Engineer: The site on this DUF2635 domain-containing protein from Limnobaculum poses a mixed chemical problem: a helix crowded with charged side chains lies beside strands bearing leucines. An antibody Fv has to suit both surfaces at once.

The target sequence is: MTTLLVKARAGLKIPLEHNPKKYITTEPVPVESSAYYRRAVKDGDLVLCQPESTKTVNEPVPGEPTHEESTPTVNRGKAK

The starting Fv is: VH: EVQLQESGAELMKPGASVKISCKATGYSLLYNILEWIKQRPGHSLEWIGEILALNNLKYYNEKVKGKVTFTADASSNTAYMQLSSLTSEDSAVYYCARSDRNADYWGQGTTLTVSS VL: DIELTQSPATLSVTPGDSVSLSCRASQSVGGYLHWYQQKSHESPRLLIKYKGGKISGIPSRFSGSGSGTDFTLSINSVETEDFGVYFCQQDASLQTTFGGGTKLDIK

Co-folded model of the target and the binder:
């Protein structure tokens, strides 16, 4: 199925569509290409990322390194 | 500065196909959503759909499925909309458009006339 | 699809009048309703974005209000350059839709 790789615009945190207690921040995460995420991209709140880019990992989620996966990839920000 | 430049007016026969282009300058088409909008004379704006070129994702208004095909060429920063099996109901102005945080950008419109 | 019903279809006014244009959605669109202006022989342009983006260059006489399903575009003291057609648009759903438009005419 189709996913977007997105990160939040600097200074923002954007709630996940299906888990509003979790946020997209500086780390790129794969998300469903839903109306929710497409609107956020059109609004400039989320930024589309290249799938192979690791540059967006230079600022971990603020105060959130609950990385039980311990991976530097974007999938740590998304539980799938 | 961001600009969208569409291809010129088209005069077509029923049953033909046409391809309208939208060249983006001042930003990358690959990383931004581009929308297509139709306006028949005397009618409202109709959303045709949008393309997310980076993901090769295309979303169409369900009313135009099978009529419209979106493509994009990242090297020329140009998007295309192809209309097939033209009828008089396809006579309209076609816009490409892109939104950003605090502005929108529209092509100048491409007038398509389908005449028997 | 979410239907947007605009009223009135046409509004004839004298410059200096203040007007309100209505847009009603068939179901709630939250804050995802926007207003566009289209002058004769021009592309549409965004006037009001309820989700919080400021639109550069839009005169302060334009303002939007409403929520959920019932929205209003207000124009205080209409100027001659304001004549044209006004459309509302929602992008709350996957299928983006526009209203039928309200034509603002000089009378």
């Amino acid at each position: 199925m189709t996913t977007l790789l997105v990160k939040a615009r600097a200074g923002l945190k954007i709630p996940l569509e299906h888990n509003p207690k979790k946020y997209i921040t500086t780390e790129p995460v794969p998300v469903e290409s839903s109306a929710y995420y497409r609107r956020a991209v059109k609004d400039g709140d989320l930024v589309l990322c290249q799938p192979e880019s690791t540059k967006t990992v230079n600022e971990p989620v603020p105060g959130e390194p609950t990385h039980e996966e311990s991976t530097p990839t974007v999938n740590r920000g998304k539980a799938k | 500065e961001v600009q969208l430049q569409e291809s010129g007016a088209e005069l077509m026969k029923p049953g033909a196909s046409v391809k309208i282009s939208c060249k983006a300058t001042g930003y990358s088409l690959l990383y931004n959503i581009l929308e297509w909008i139709k306006q028949r004379p005397g009618h409202s704006l109709e959303w045709i759909g949008e393309i997310l070129a980076l993901n090769n994702l295309k979303y169409y208004n369900e009313k135009v499925k099978g009529k419209v095909t979106f493509t994009a060429d990242a090297s020329s920063n140009t998007a295309y909309m192809q209309l097939s099996s033209l009828t008089s109901e396809d006579s309209a102005v076609y816009y490409c458009a892109r939104s950003d945080r605090n502005a929108d950008y529209w092509g100048q419109g491409t007038t398509l006339t389908v005449s028997s | 699809d979410i239907e947007l019903t605009q009223s009135p279809a046409t509004l004839s006014v004298t410059p200096g009048d203040s007007v309100s244009l209505s847009c009603r959605a068939s179901q709630s669109v939250g804050g995802y309703l926007h207003w566009y202006q289209q002058k004769s022989h021009e592309s549409p342009r965004l006037l009001i974005k309820y989700k919080g983006g400021k639109i550069s260059g839009i005169p302060s006489r334009f303002s939007g209000s409403g929520s959920g399903t019932d929205f209003t575009l207000s124009i205080n003291s209409v100027e001659t350059e304001d004549f044209g057609v006004y459309f509302c648009q929602q992008d709350a759903s996957l299928q983006t839709t526009f209203g039928g438009g309200t034509k603002l005419d000089i009378k």

How do they meet?

Analyst: Structures and binding changes alike come from computation, not laboratory measurement. Numbering runs sequentially along each chain, without an antibody scheme, and binder residues are marked heavy or light.

On the target helix, heavy E50 forms salt bridges with R38 and K42, heavy E35 also pairs with K42, and light K49 pairs with D43. Light Y32, D91 and A92 gather around target R39, while CDR-H2 reaches toward the strands. Each trial is compared with the reference, the best design so far, which begins as this Fv.

Engineer: What does heavy L52D, in CDR-H2, do to binding?

Analyst: It weakens predicted binding sharply. The leucine lies against target L4 and R38, spanning strand and helix. With aspartate, the complex has no reliable placement, so new contacts cannot be read. A nearby arginine might seem to invite an acid, but the likely need here is a nonpolar surface against L4 and the hydrocarbon stem of R38.

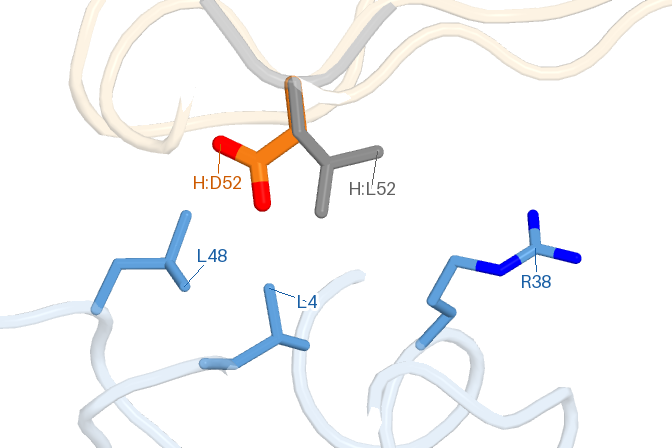
Heavy L52D is overlaid on the earlier pose, with the old side chain gray, the new one orange, and target L4, R38 and L48 blue. Throughout, dashed lines are the polar contacts of just the one model drawn; the text goes by what most predictions agree on, which may be fewer bonds.

Engineer: Relative to the reference, would heavy I33L together with heavy L54M be expected to raise or lower binding?

Analyst: Lower it, most likely, and by a lot. Heavy I33 in CDR-H1 nestles against target R38, V41 and K42, and heavy L54 in CDR-H2 rests on target Q50. The variant yields no trustworthy arrangement. Both mutations keep nonpolar character, which suggests that shape matters, but the loss cannot be assigned to either alone.

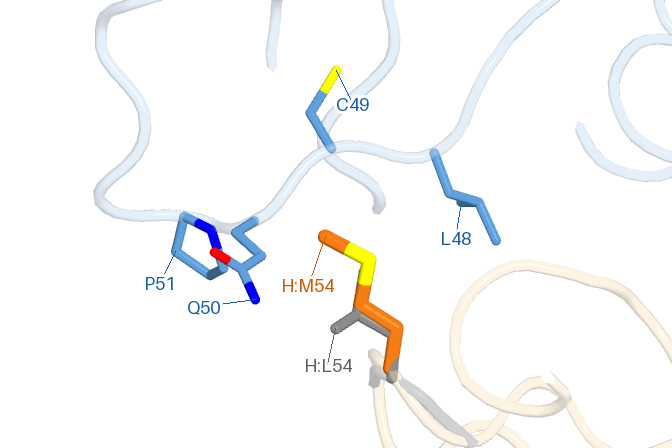
Heavy L54M is overlaid on the earlier pose beside target L48, C49, Q50 and P51.

Engineer: After heavy L57F and light L94D, does the binder attach better than before?

Analyst: No, it is predicted to attach less well. Heavy L57 in CDR-H2 touches target T2, and phenylalanine extends that to L4, S33 and R38. In CDR-L3, light D94 replaces packing against target A35 with a hydrogen bond to its backbone, plus a backbone hydrogen bond with R38.

However, the binder shifts. Heavy L52 trades target L4 for L48, and the hydrogen bonds from heavy Y59 to target S33 and from light A92 to target R39 disappear. Those losses may outweigh the local gains, though the two mutations are not separated here.

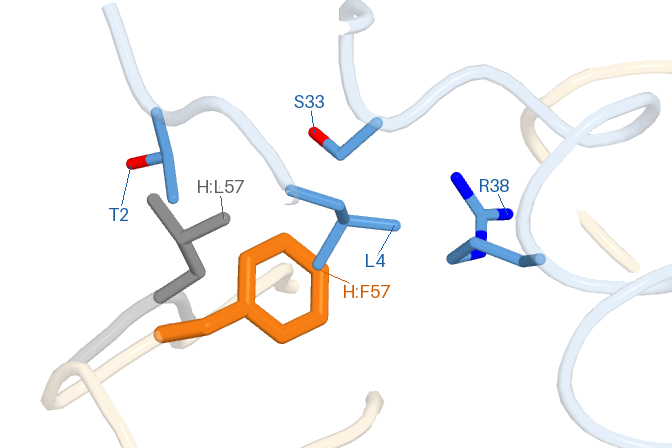
Heavy L57F appears in the new pose with target T2, L4, S33 and R38.

Engineer: What does heavy Y31W do to binding?

Analyst: Nothing notable; predicted binding holds steady. This CDR-H1 tyrosine touches and hydrogen bonds to target Q50. Tryptophan gives up the bond and spreads across target L48, C49, Q50, V61, G63 and E64. As the pose moves, heavy L52 again exchanges target L4 for L48, and heavy R101 meets target D43. The broader contact brings no evident benefit, so tyrosine stays.

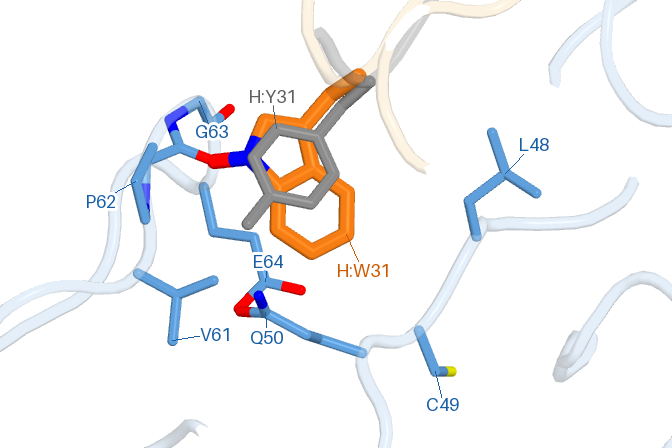
Heavy Y31W appears in the new pose with target L48 to Q50 and V61 to E64.

Engineer: Would heavy S99T be expected to raise or lower binding?

Analyst: Neither; it would likely leave binding about unchanged. This CDR-H3 serine only grazes target K42, as does threonine, despite some movement of the binder. The added methyl group seems to find little to do, and it is not kept.

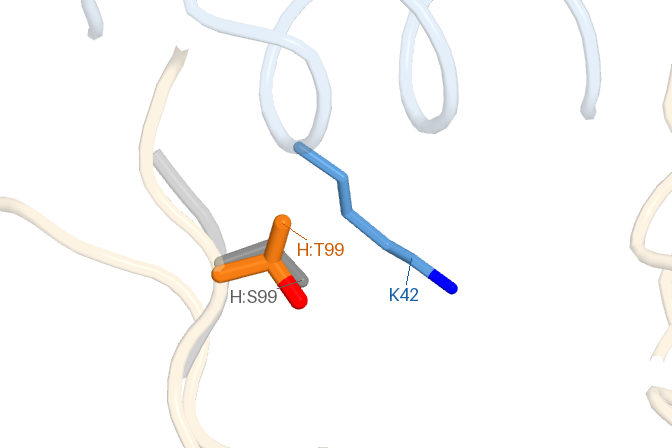
Heavy S99T appears in the new pose next to target K42.

Engineer: With light Y32P, does the binder attach better?

Analyst: No, its modelled attachment is weaker. Both tyrosine and proline at this CDR-L1 position lie against target R39, but the pose changes. Light D91 gains a salt bridge to target K42 and loses its backbone hydrogen bond with R39. Heavy R101 no longer rests on target R9, and heavy L52 moves from target L4 to L48. Proline constrains the backbone and offers arginine no aromatic face, either of which could explain the decline.

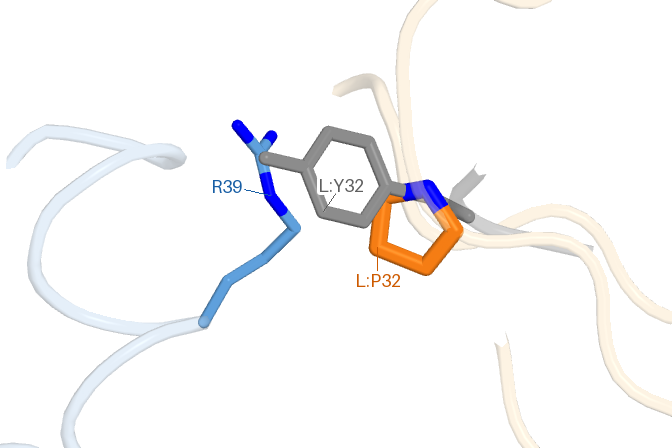
Light Y32P is shown with target R39.

Engineer: What effect does heavy R101T have on binding?

Analyst: It greatly weakens computed binding. This CDR-H3 arginine forms a salt bridge with target D45 and lies against target R9, despite their like charges. Threonine would remove that repulsion, but it is short and neutral, and the variant has no dependable pose. The arginine's reach and its pairing with D45 are probably worth more than the repulsion costs.

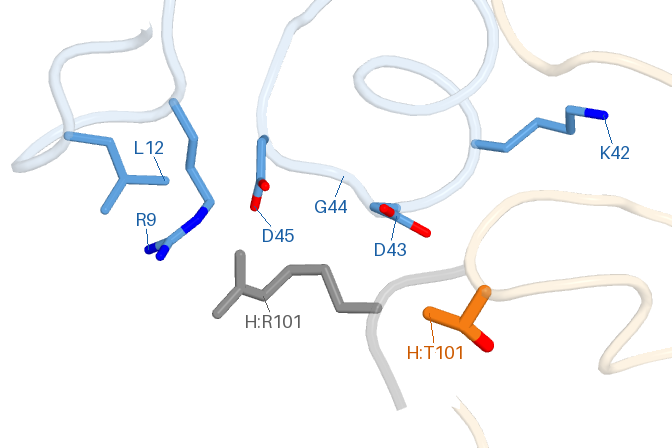
Heavy R101T is overlaid on the earlier pose near target R9, L12 and K42 to D45.

Engineer: Against the reference, should heavy N55F raise or lower binding?

Analyst: Raise it, most likely. The CDR-H2 asparagine only brushes target T3, L4 and L48. With an adjustment of the pose, phenylalanine settles against L4, L5, L48 and P51. Those side chains make a hydrophobic patch, which an aromatic ring can plausibly shield from water better than a small polar amide can. This variant becomes the reference.

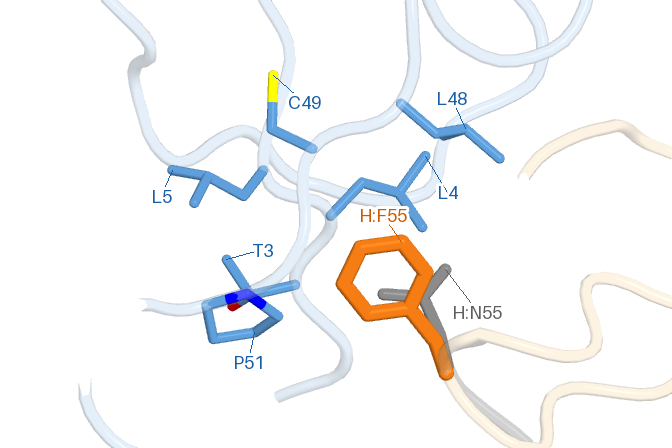
Heavy N55F is shown among target T3, L4, L5, L48, C49 and P51.

Engineer: Does the binder attach better after heavy S28N?

Analyst: No, it is expected to attach about as before. Neither side chain at this CDR-H1 position keeps a consistent contact with the target. Heavy L54 picks up target L48, with no apparent benefit, and serine stays.

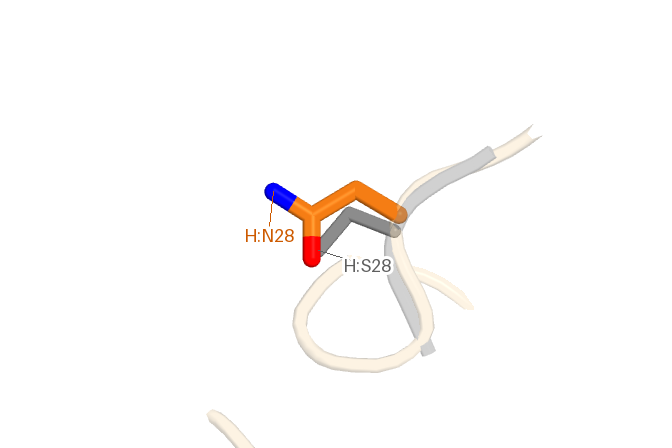
Heavy S28N is shown with no target residue close enough to draw.

Engineer: What does heavy D100G do to binding?

Analyst: It strengthens predicted binding. The CDR-H3 aspartate skims target K42 and D43, while glycine skims only K42. Heavy L54 gains target L48, but that also happens in the previous trial without helping, so the contacts do not really explain this result. Removing a negative charge near D43 may help, or glycine may let the loop bend more easily. The reference now carries heavy N55F and D100G.

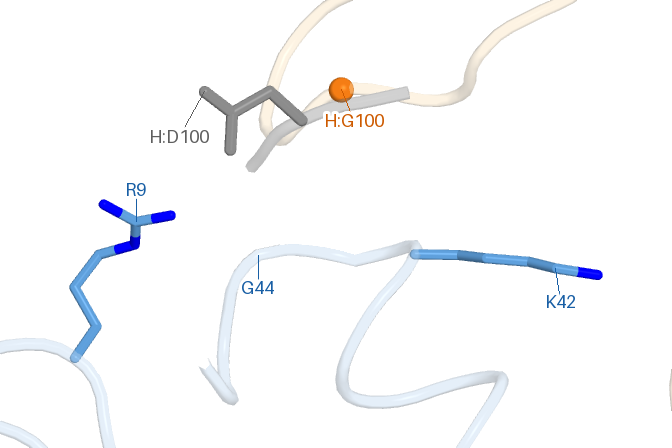
Heavy D100G is shown with target R9, K42 and G44.

Engineer: On this reference, would heavy S28N be expected to raise or lower binding?

Analyst: Neither, most likely. Serine and asparagine still have no lasting partner on the target, so the position looks peripheral in both backgrounds. The reference is unchanged.

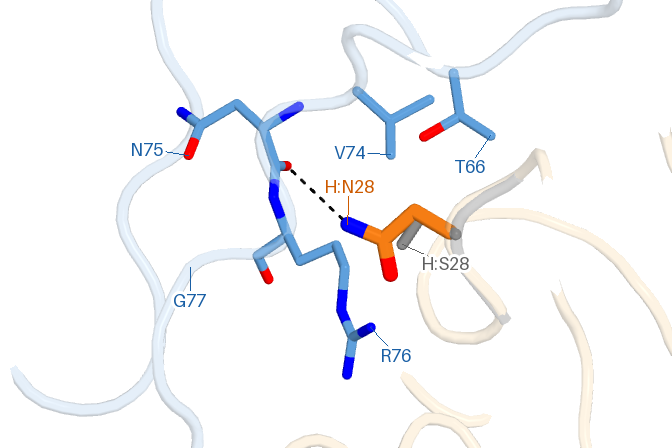
Heavy S28N appears in the new pose with target T66 and V74 to G77.

Engineer: After heavy F55R, is attachment better than before?

Analyst: No, the prediction is poorer attachment. Arginine hydrogen bonds to the backbone of target T3 but gives up the ring's contacts with L4, L5, L48 and P51. In the altered pose, heavy L52 leaves target L4 and R38 for L48, and heavy E35 loses its packing against target K42. Heavy R101 gains target D43 and light L94 gains target R38, apparently without making up the difference. Phenylalanine outperforms both asparagine and arginine here, which points to a preference for hydrophobic bulk, and it stays.

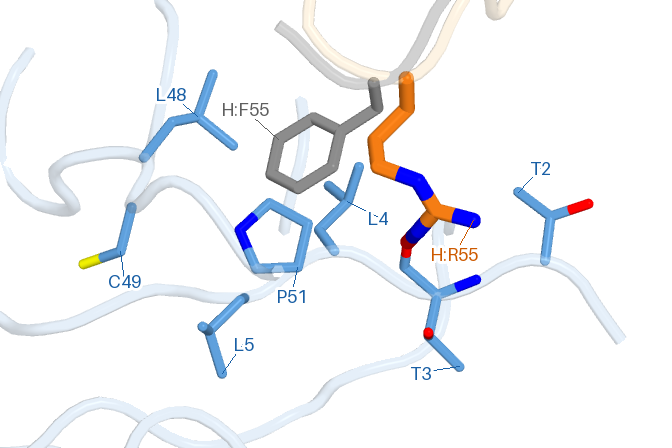
Heavy F55R is shown with target T2 to L5, L48, C49 and P51.

Engineer: What does heavy L52R do to binding?

Analyst: It weakens modelled binding severely. The leucine that sits against target L4 and R38 is gone, and no convincing pose emerges. Repulsion from R38 could contribute, but aspartate also fares very badly. The simpler inference is that this spot favors a nonpolar side chain over either charge.

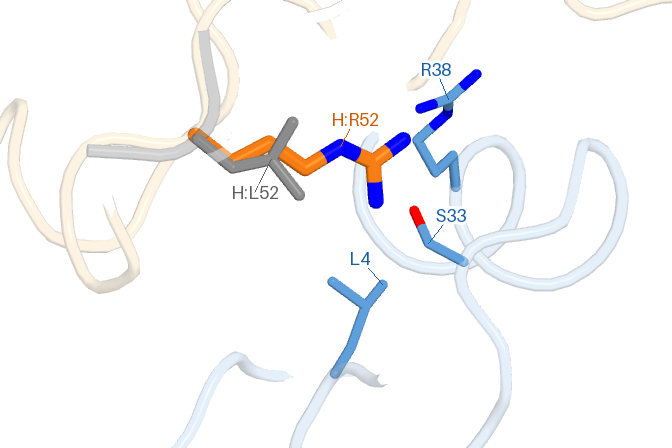
Heavy L52R is overlaid on the earlier pose beside target L4, S33 and R38.

Engineer: Would heavy N32H combined with light L94D be expected to raise or lower binding?

Analyst: Raise it, most likely. At heavy position 32 in CDR-H1, both asparagine and histidine make only glancing contact with target L48. Light L94 lies against target S34 and A35 in the reference, whereas aspartate hydrogen bonds to the A35 backbone and forms a salt bridge with R38.

That charge pair is a plausible source of the gain, but neither mutation is tested alone. Light L94D also belongs to the earlier, weaker variant with heavy L57F, where the pose moves and this salt bridge is absent, so its value may depend on its surroundings. Heavy N32H and light L94D both join the reference.

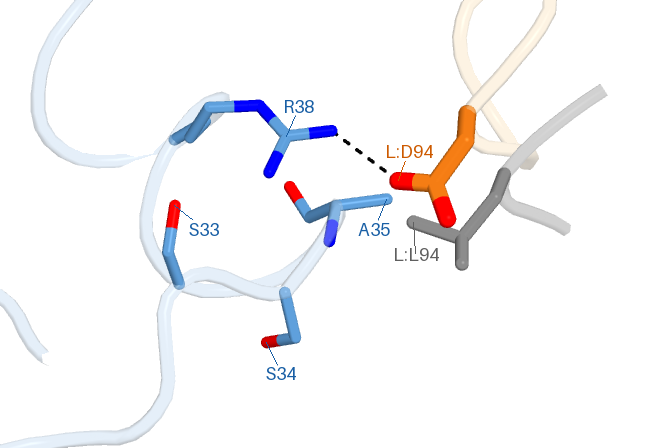
Light L94D is shown with target S33, S34, A35 and R38.

Engineer: Does light A92Y make the binder attach better?

Analyst: No, computed attachment is about as before. The pose moves, but both residues at this CDR-L3 position keep a backbone hydrogen bond with target R39. Such a bond need not depend on the side chain, which may be why the ring adds nothing. Alanine stays.

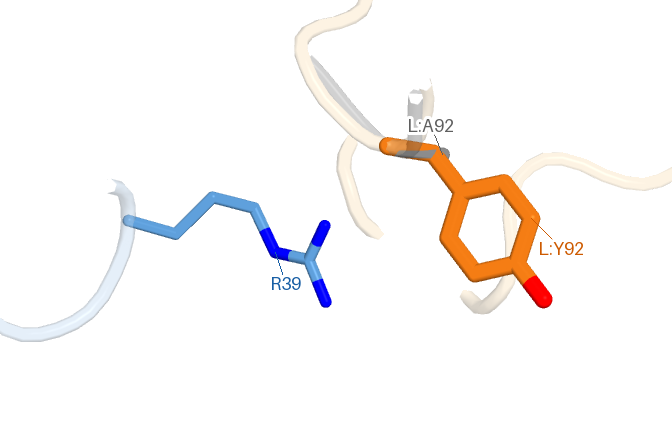
Light A92Y appears in the new pose beside target R39.

Engineer: What does heavy L54R do to binding?

Analyst: It causes a large drop in predicted binding. Leucine rests on target Q50, while arginine scarcely reaches P51. As the binder shifts, heavy Y31 loses target L48, heavy F55 loses target L5, and heavy L52 loses target R38 while gaining L48. A long, charged side chain seems to unsettle the neighboring hydrophobic contacts, so leucine is retained.

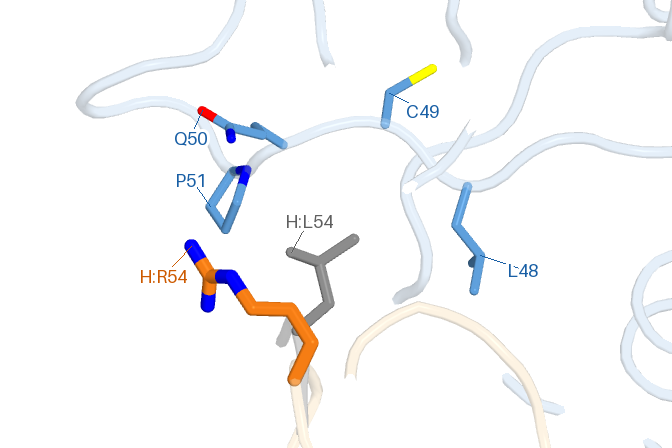
Heavy L54R is shown with target L48, C49, Q50 and P51.

Engineer: Which design is best overall?

Analyst: The one carrying heavy N32H, N55F and D100G with light L94D. It is predicted to bind far better than the start, with a confidently modelled interface.

Its sequence is: VH: EVQLQESGAELMKPGASVKISCKATGYSLLYHILEWIKQRPGHSLEWIGEILALFNLKYYNEKVKGKVTFTADASSNTAYMQLSSLTSEDSAVYYCARSGRNADYWGQGTTLTVSS VL: DIELTQSPATLSVTPGDSVSLSCRASQSVGGYLHWYQQKSHESPRLLIKYKGGKISGIPSRFSGSGSGTDFTLSINSVETEDFGVYFCQQDASDQTTFGGGTKLDIK

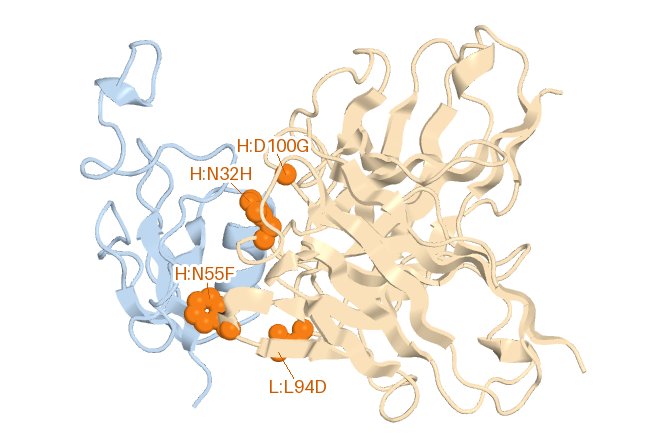
The whole final complex shows the target in pale blue and the binder in pale orange, with side chains that differ from the start as orange spheres.

Engineer: What does this target want from a binder?

Analyst: The predictions favor a hydrophobic CDR-H2, with heavy L52 against target L4 and R38, heavy L54 against Q50, and an aromatic ring at heavy 55 over L4, L5, L48 and P51.

Around the helix, they favor complementary charges. Heavy E35, heavy E50 and light D94 supply acids for target R38 and K42, while light K49 and heavy R101 pair with target D43 and D45. Of these, only heavy R101 is tested alone. Tyrosine at light 32 suits target R39, glycine is preferred to aspartate at heavy 100, and heavy I33 is prudently kept against the helix.

They argue against either charge at heavy 52, arginine at heavy 54 or 55, threonine at heavy 101 and proline at light 32. They also give no reward for bulk alone, as at heavy 31 and light 92. The favored design covers the hydrophobic patch while keeping the helix's charges paired.